Biochemist: What surface does this nanobody cover? Its target is a thiamine-binding protein domain-containing protein from Actinomycetota.

Target: MPSYRVRMVIGLVHAGVDPADVLPQAVAAGRARTAVESGQVDLVRGLPCVTVRFEAADDLEAARVGRAVVERVDELAVVETSRITRRTGNRWSPMRA

Starting nanobody: QVQLQESGGGLVQAGGSLRLSCTTSGLTNSINIMSWFRQAPGEEREFVGAIFLFDLSTDYADSVKGRFTISRDNAKNTFYLQMNSLKTEDTAVYYCAARLLRDSRNLNDYDYWGQGTQVTVSS

Structural biologist: A largely hydrophobic patch of strands and helix, including target I10, V13, P19, V22, V41 and P48, bordered by loops. Numbering is sequential along each chain, without an antibody scheme. All structures and binding effects here are predictions, not experimental findings.

Biochemist: The first trial is L101E in CDR3, where leucine grazes target P48. Does the binder become less sticky?

Structural biologist: Yes, it is predicted to be much less sticky. No reliable pose emerges, but a charge may be unwelcome beside this nonpolar surface.

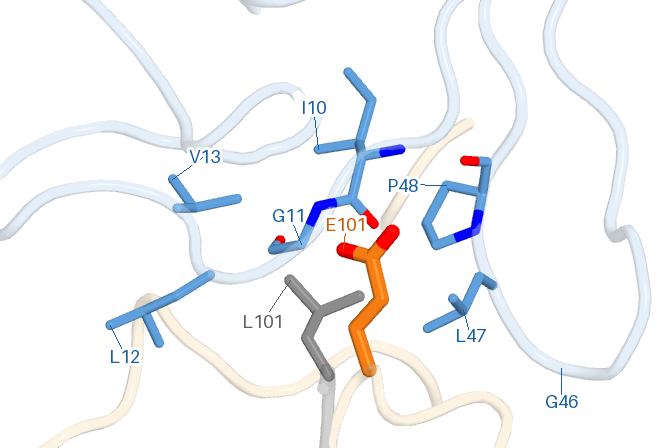
L101E near target L12, V13, L47 and P48, with the old side chain gray, the new one orange and target residues blue. Dashes in these pictures mark polar contacts in a single prediction; only those that persist from model to model count as bonds in the text.

Biochemist: In CDR2, F52 rests against target V41 and L43. Does F52K retain, exceed or fall short of the binding of the incumbent, our best design so far?

Structural biologist: It roughly retains the predicted binding, and the incumbent stays. Lysine finds no lasting contact, so the ring seems dispensable in this design.

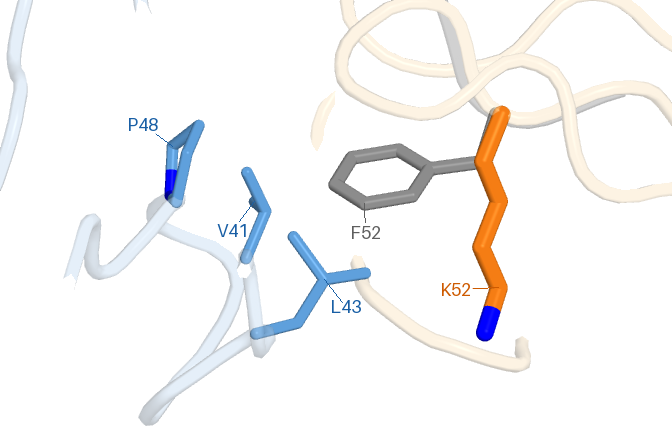
F52K beside target V41, L43 and P48.

Biochemist: L56, also in CDR2, leans on target A20. Would you expect L56G to loosen the hold?

Structural biologist: Yes, the modelled hold loosens greatly, with no dependable pose. Glycine removes the packing side chain and may make the loop too flexible.

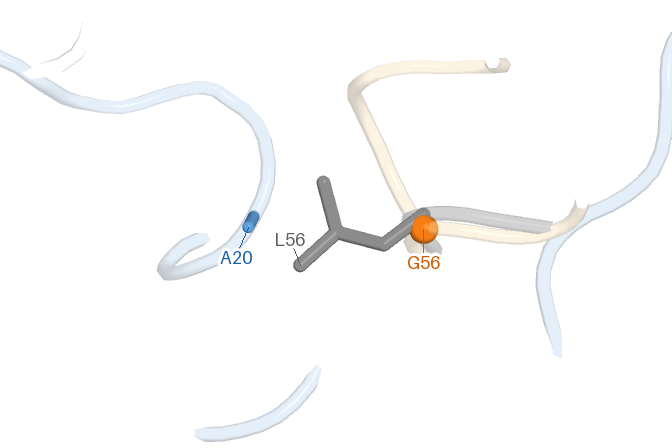
L56G beside target A20.

Biochemist: Neighboring binder D55 only brushes target V41. What would you anticipate from D55N?

Structural biologist: A predicted improvement, so this becomes the incumbent. Asparagine packs against V41 and hydrogen-bonds to its backbone. A neutral amide, able to donate a hydrogen bond, probably suits that strand better than a carboxylate.

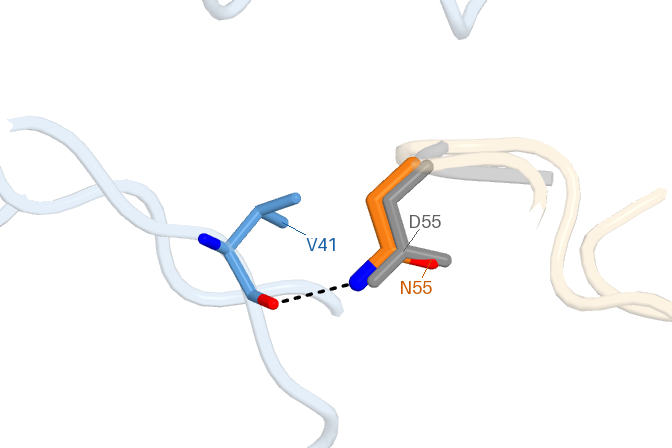
D55N beside target V41.

Biochemist: R105 in CDR3 has no stable partner on the target. Does R105D strengthen the hold?

Structural biologist: Yes, predicted binding strengthens, and the swap joins D55N. D105 packs against target R45 and forms a salt bridge. Binder D103 also bridges to R45 and touches target L47, while binder S104 gains a backbone hydrogen bond with R45. Charge reversal probably lets CDR3 approach that arginine, outweighing lost packing of binder I33 and N55 against target L43 and V41, respectively.

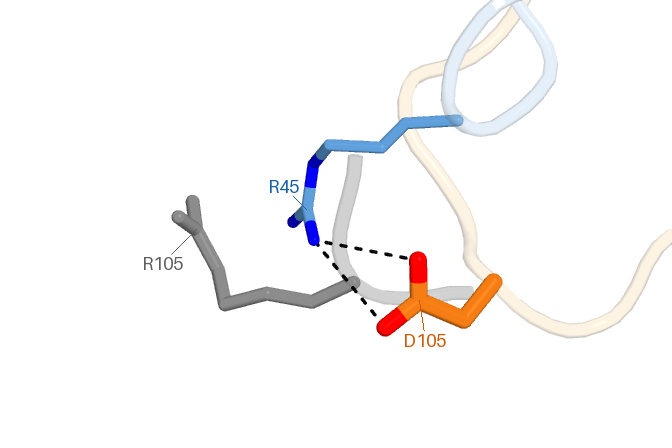
R105D beside target R45.

Biochemist: Take binder D103, now contacting target R45 and L47. True or false: with D103F, binding falls below the incumbent's.

Structural biologist: True, predicted binding is far weaker. F103 trades those contacts for a backbone hydrogen bond with target G46. Binder N55 and R102 gain contacts, but N29 and N32 lose hydrogen bonds and L56 loses its packing, suggesting a costly shift across the interface.

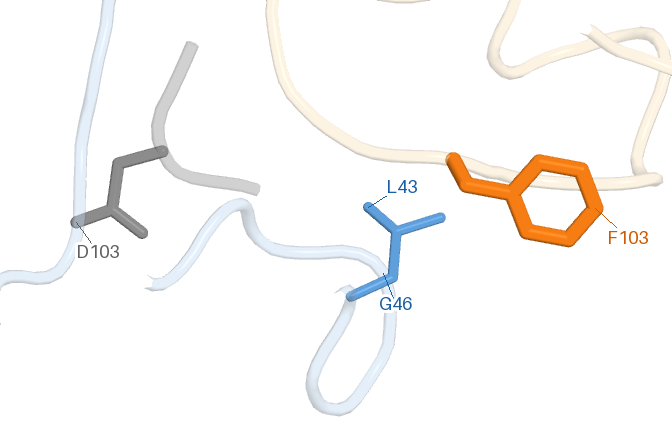
D103F beside target L43 and G46.

Biochemist: S104 in CDR3 bonds backbone to backbone with target R45. Is the S104T variant less sticky?

Structural biologist: Yes, far less in the prediction, and its placement is uncertain. Although the bond uses the backbone, the loop may need a small side chain to make it fit.

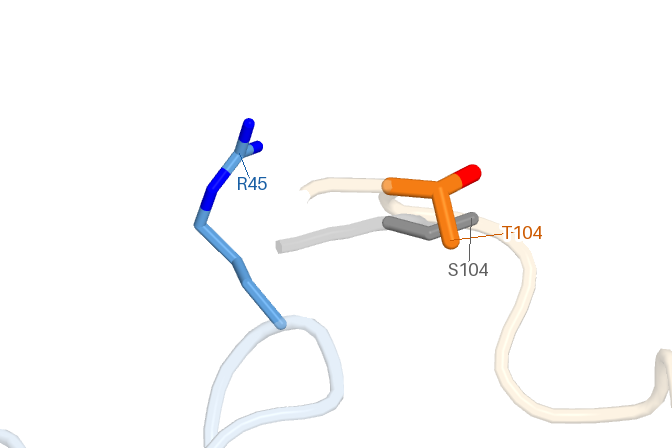
S104T beside target R45.

Biochemist: Back to binder L56, against target A20. Does L56W match, exceed or fall short of the incumbent?

Structural biologist: It falls far short in computed binding, without a trustworthy pose. Since glycine also fares poorly, the position seems to favor leucine's intermediate size.

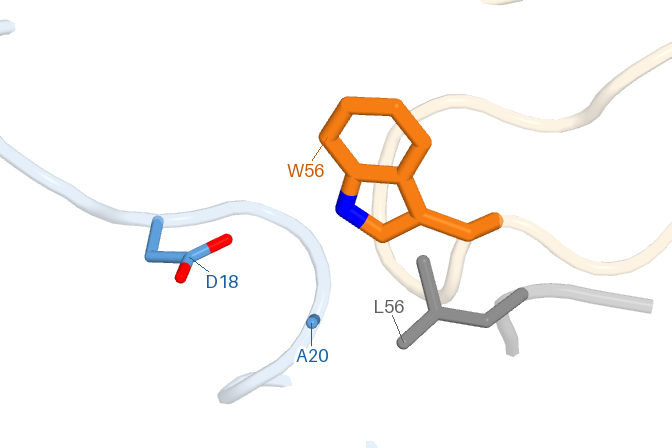
L56W beside target D18 and A20.

Biochemist: Would S104L, replacing the serine whose backbone bonds to target R45, loosen the hold?

Structural biologist: Yes, the predicted hold loosens sharply. Leucine keeps no steady contact, binder N29 leaves target A15, and framework K76 loses its packing and salt bridge with target D18. Extra bulk may displace the binder.

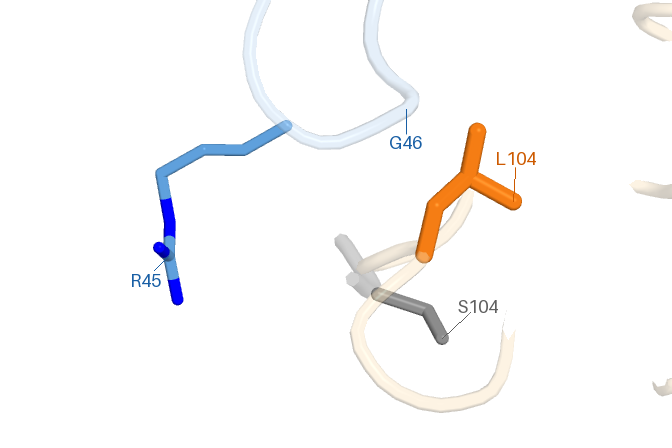
S104L beside target R45 and G46.

Biochemist: What would you anticipate from D103Q, given the aspartate's salt bridge to target R45 and packing against L47?

Structural biologist: A steep predicted decline, with no settled pose. Losing the salt bridge is a tempting explanation, but this trial alone cannot show that the position needs an acid.

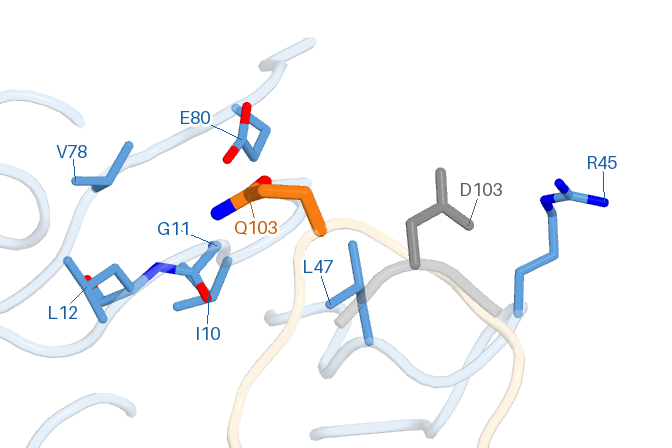
D103Q near target L12, R45, L47 and E80.

Biochemist: N29 in CDR1 hydrogen-bonds to the backbone of target V13 and touches H14 and A15. Does N29E strengthen binding?

Structural biologist: No, modelled binding gets much weaker, and the pose is unresolved. Glutamate is longer and its side chain cannot donate a hydrogen bond, so it probably cannot replace the amide.

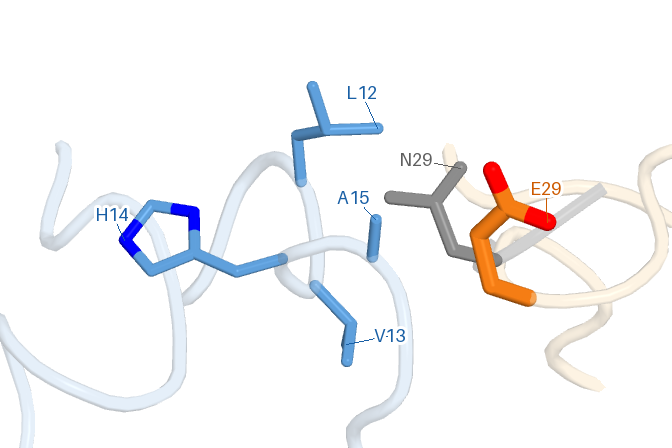
N29E beside target L12, V13, H14 and A15.

Biochemist: R102 in CDR3 only skims target R45, G46 and L47. True or false: R102I binds less well than the incumbent.

Structural biologist: True, by a wide predicted margin, with no convincing pose. Such light contacts don't explain the loss; an effect on loop shape is possible.

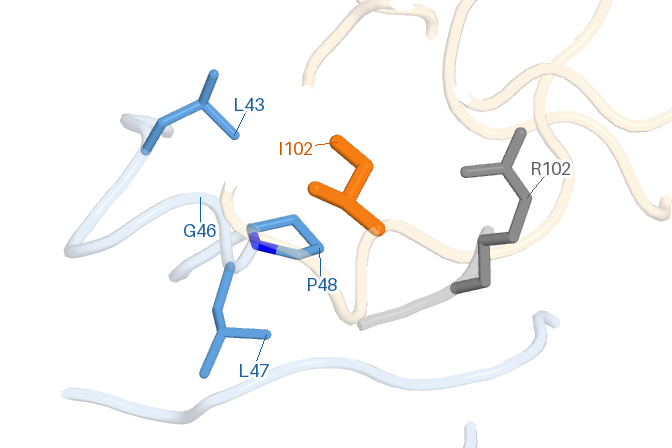
R102I beside target L43, G46, L47 and P48.

Biochemist: S30 in CDR1 just reaches target L12. Does S30A make the binder less sticky?

Structural biologist: No, it is predicted to be about equally sticky, and the swap isn't kept. Alanine grazes L12 too, so the hydroxyl apparently adds little.

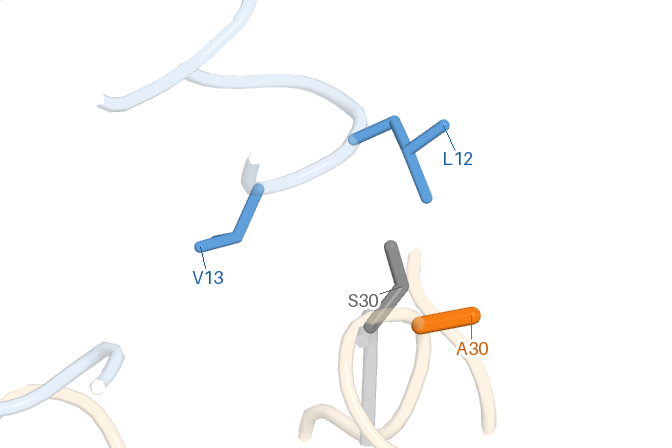
S30A beside target L12 and V13.

Biochemist: F54 in CDR2 nestles among target I10, V13, P19, V22, V41 and P48. Does F54M retain, exceed or fall short of the incumbent's binding?

Structural biologist: It is predicted to fall far short, and cannot be placed reliably. Methionine is hydrophobic, but its flexible chain probably fills this pocket less well than a flat ring.

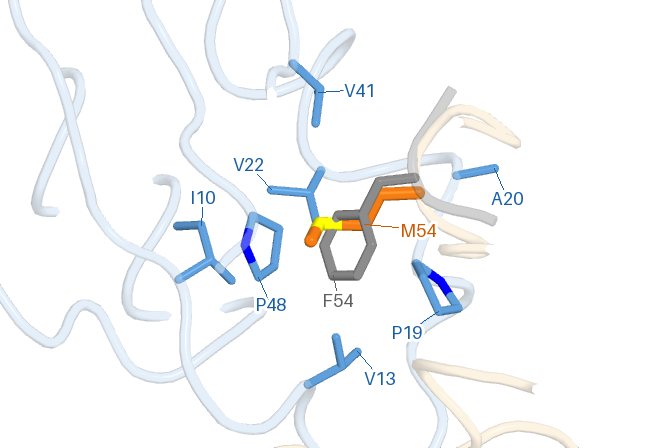
F54M among target I10, V13, P19, V22, V41 and P48.

Biochemist: Would you expect S104P, at the backbone link to target R45, to loosen the hold?

Structural biologist: Yes, the computed hold is far looser, with no clear pose. Proline restricts the backbone and removes its amide hydrogen. Like threonine and leucine, it may also simply be too bulky.

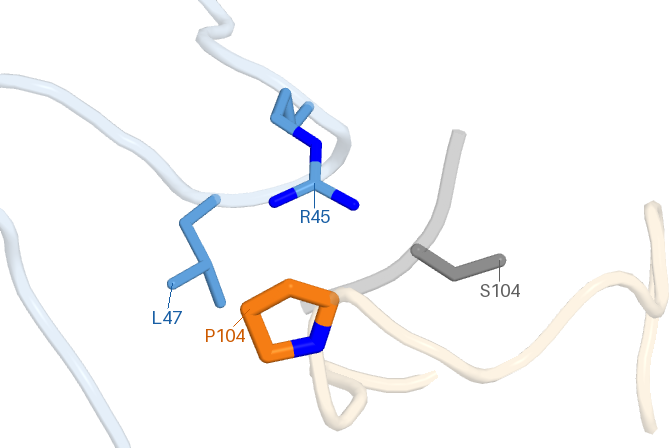
S104P beside target R45 and L47.

Biochemist: Binder D105 lies against target R45 in a salt bridge. What do you anticipate from D105Q?

Structural biologist: A large decline in predicted binding, leaving the pose in doubt. Aspartate outperforms both glutamine and arginine, which suggests that negative charge matters here, though its shortness could too.

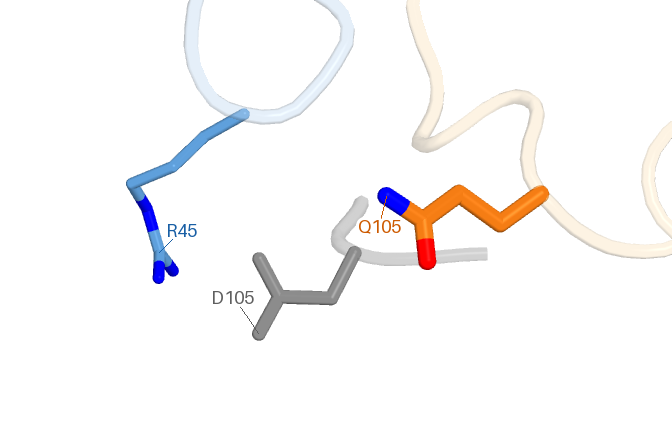
D105Q beside target R45.

Biochemist: Does D103R strengthen the hold? It replaces the aspartate that pairs with target R45 and touches L47.

Structural biologist: Yes, predicted binding strengthens, making this the incumbent. Yet both contacts go, and R103 sits near the like-charged R45. The contacts don't explain the gain, and the lost salt bridge alone cannot account for the phenylalanine and glutamine results.

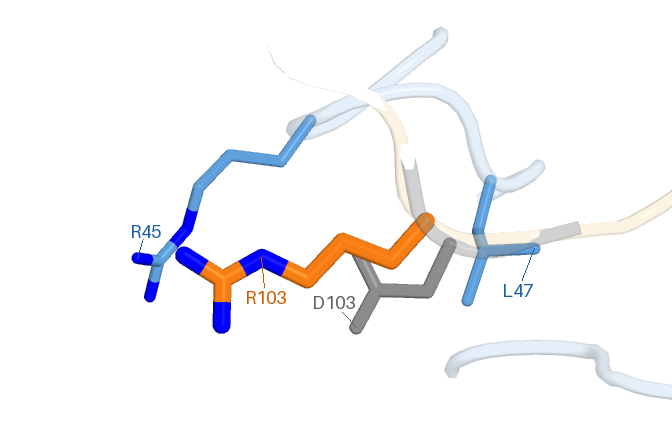
D103R beside target R45 and L47.

Biochemist: Binder F54 still fills the pocket around target V13, V22 and V41. True or false: F54L binds less well than this incumbent.

Structural biologist: True, it is expected to bind far less well, and no firm pose appears. As with methionine, hydrophobicity seems insufficient without the ring's shape.

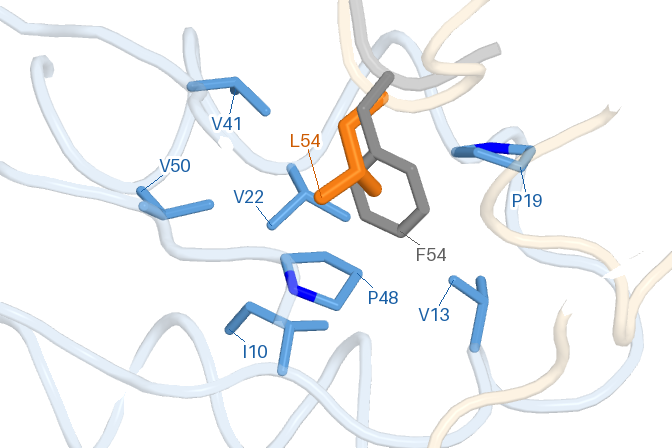
F54L among target I10, V13, P19, V22, V41, P48 and V50.

Biochemist: Binder F52 now touches target V41, L43 and P48. Does F52S make the binder less sticky?

Structural biologist: Yes, much less by prediction, with no assured placement. Lysine was tolerated, perhaps because its long chain supplies bulk that serine lacks. But that was in the starting design, so the ring may instead have become more important.

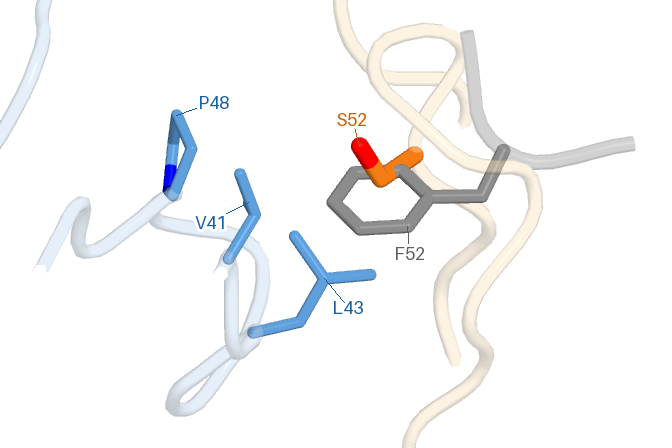
F52S beside target V41, L43 and P48.

Biochemist: Which design comes out best overall?

Structural biologist: The one carrying D55N, D103R and R105D. It is predicted to bind far better than the start, with a confidently modelled interface.

Final nanobody: QVQLQESGGGLVQAGGSLRLSCTTSGLTNSINIMSWFRQAPGEEREFVGAIFLFNLSTDYADSVKGRFTISRDNAKNTFYLQMNSLKTEDTAVYYCAARLLRRSDNLNDYDYWGQGTQVTVSS

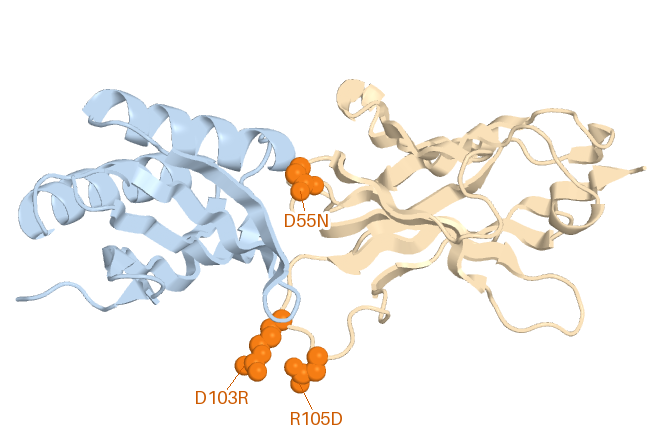
The whole final complex, target pale blue and binder pale orange, with the D55N, D103R and R105D side chains as orange spheres.

Biochemist: So what does this target want from a binder?

Structural biologist: The predictions favor a hydrophobic center: binder F54's ring in the pocket, a medium-sized L56 on target A20, and F52, L53 and L101 packing nearby. Around it, binder N29 and N32 hydrogen-bond to the backbones of target V13 and G46, framework R72 pairs with target D18, and a small S104 bonds to target R45's backbone.

They also favor a neutral amide at binder position 55 and aspartate at 105, although the contacts these first gained aren't evident in the final interface. Arginine is preferred at 102 and 103 for reasons the contacts leave open, while position 30 tolerates alanine.

On the binder, they argue against methionine or leucine at 54, very small or large residues at 56, serine at 52, glutamate at 29 or 101, and added bulk or proline at 104.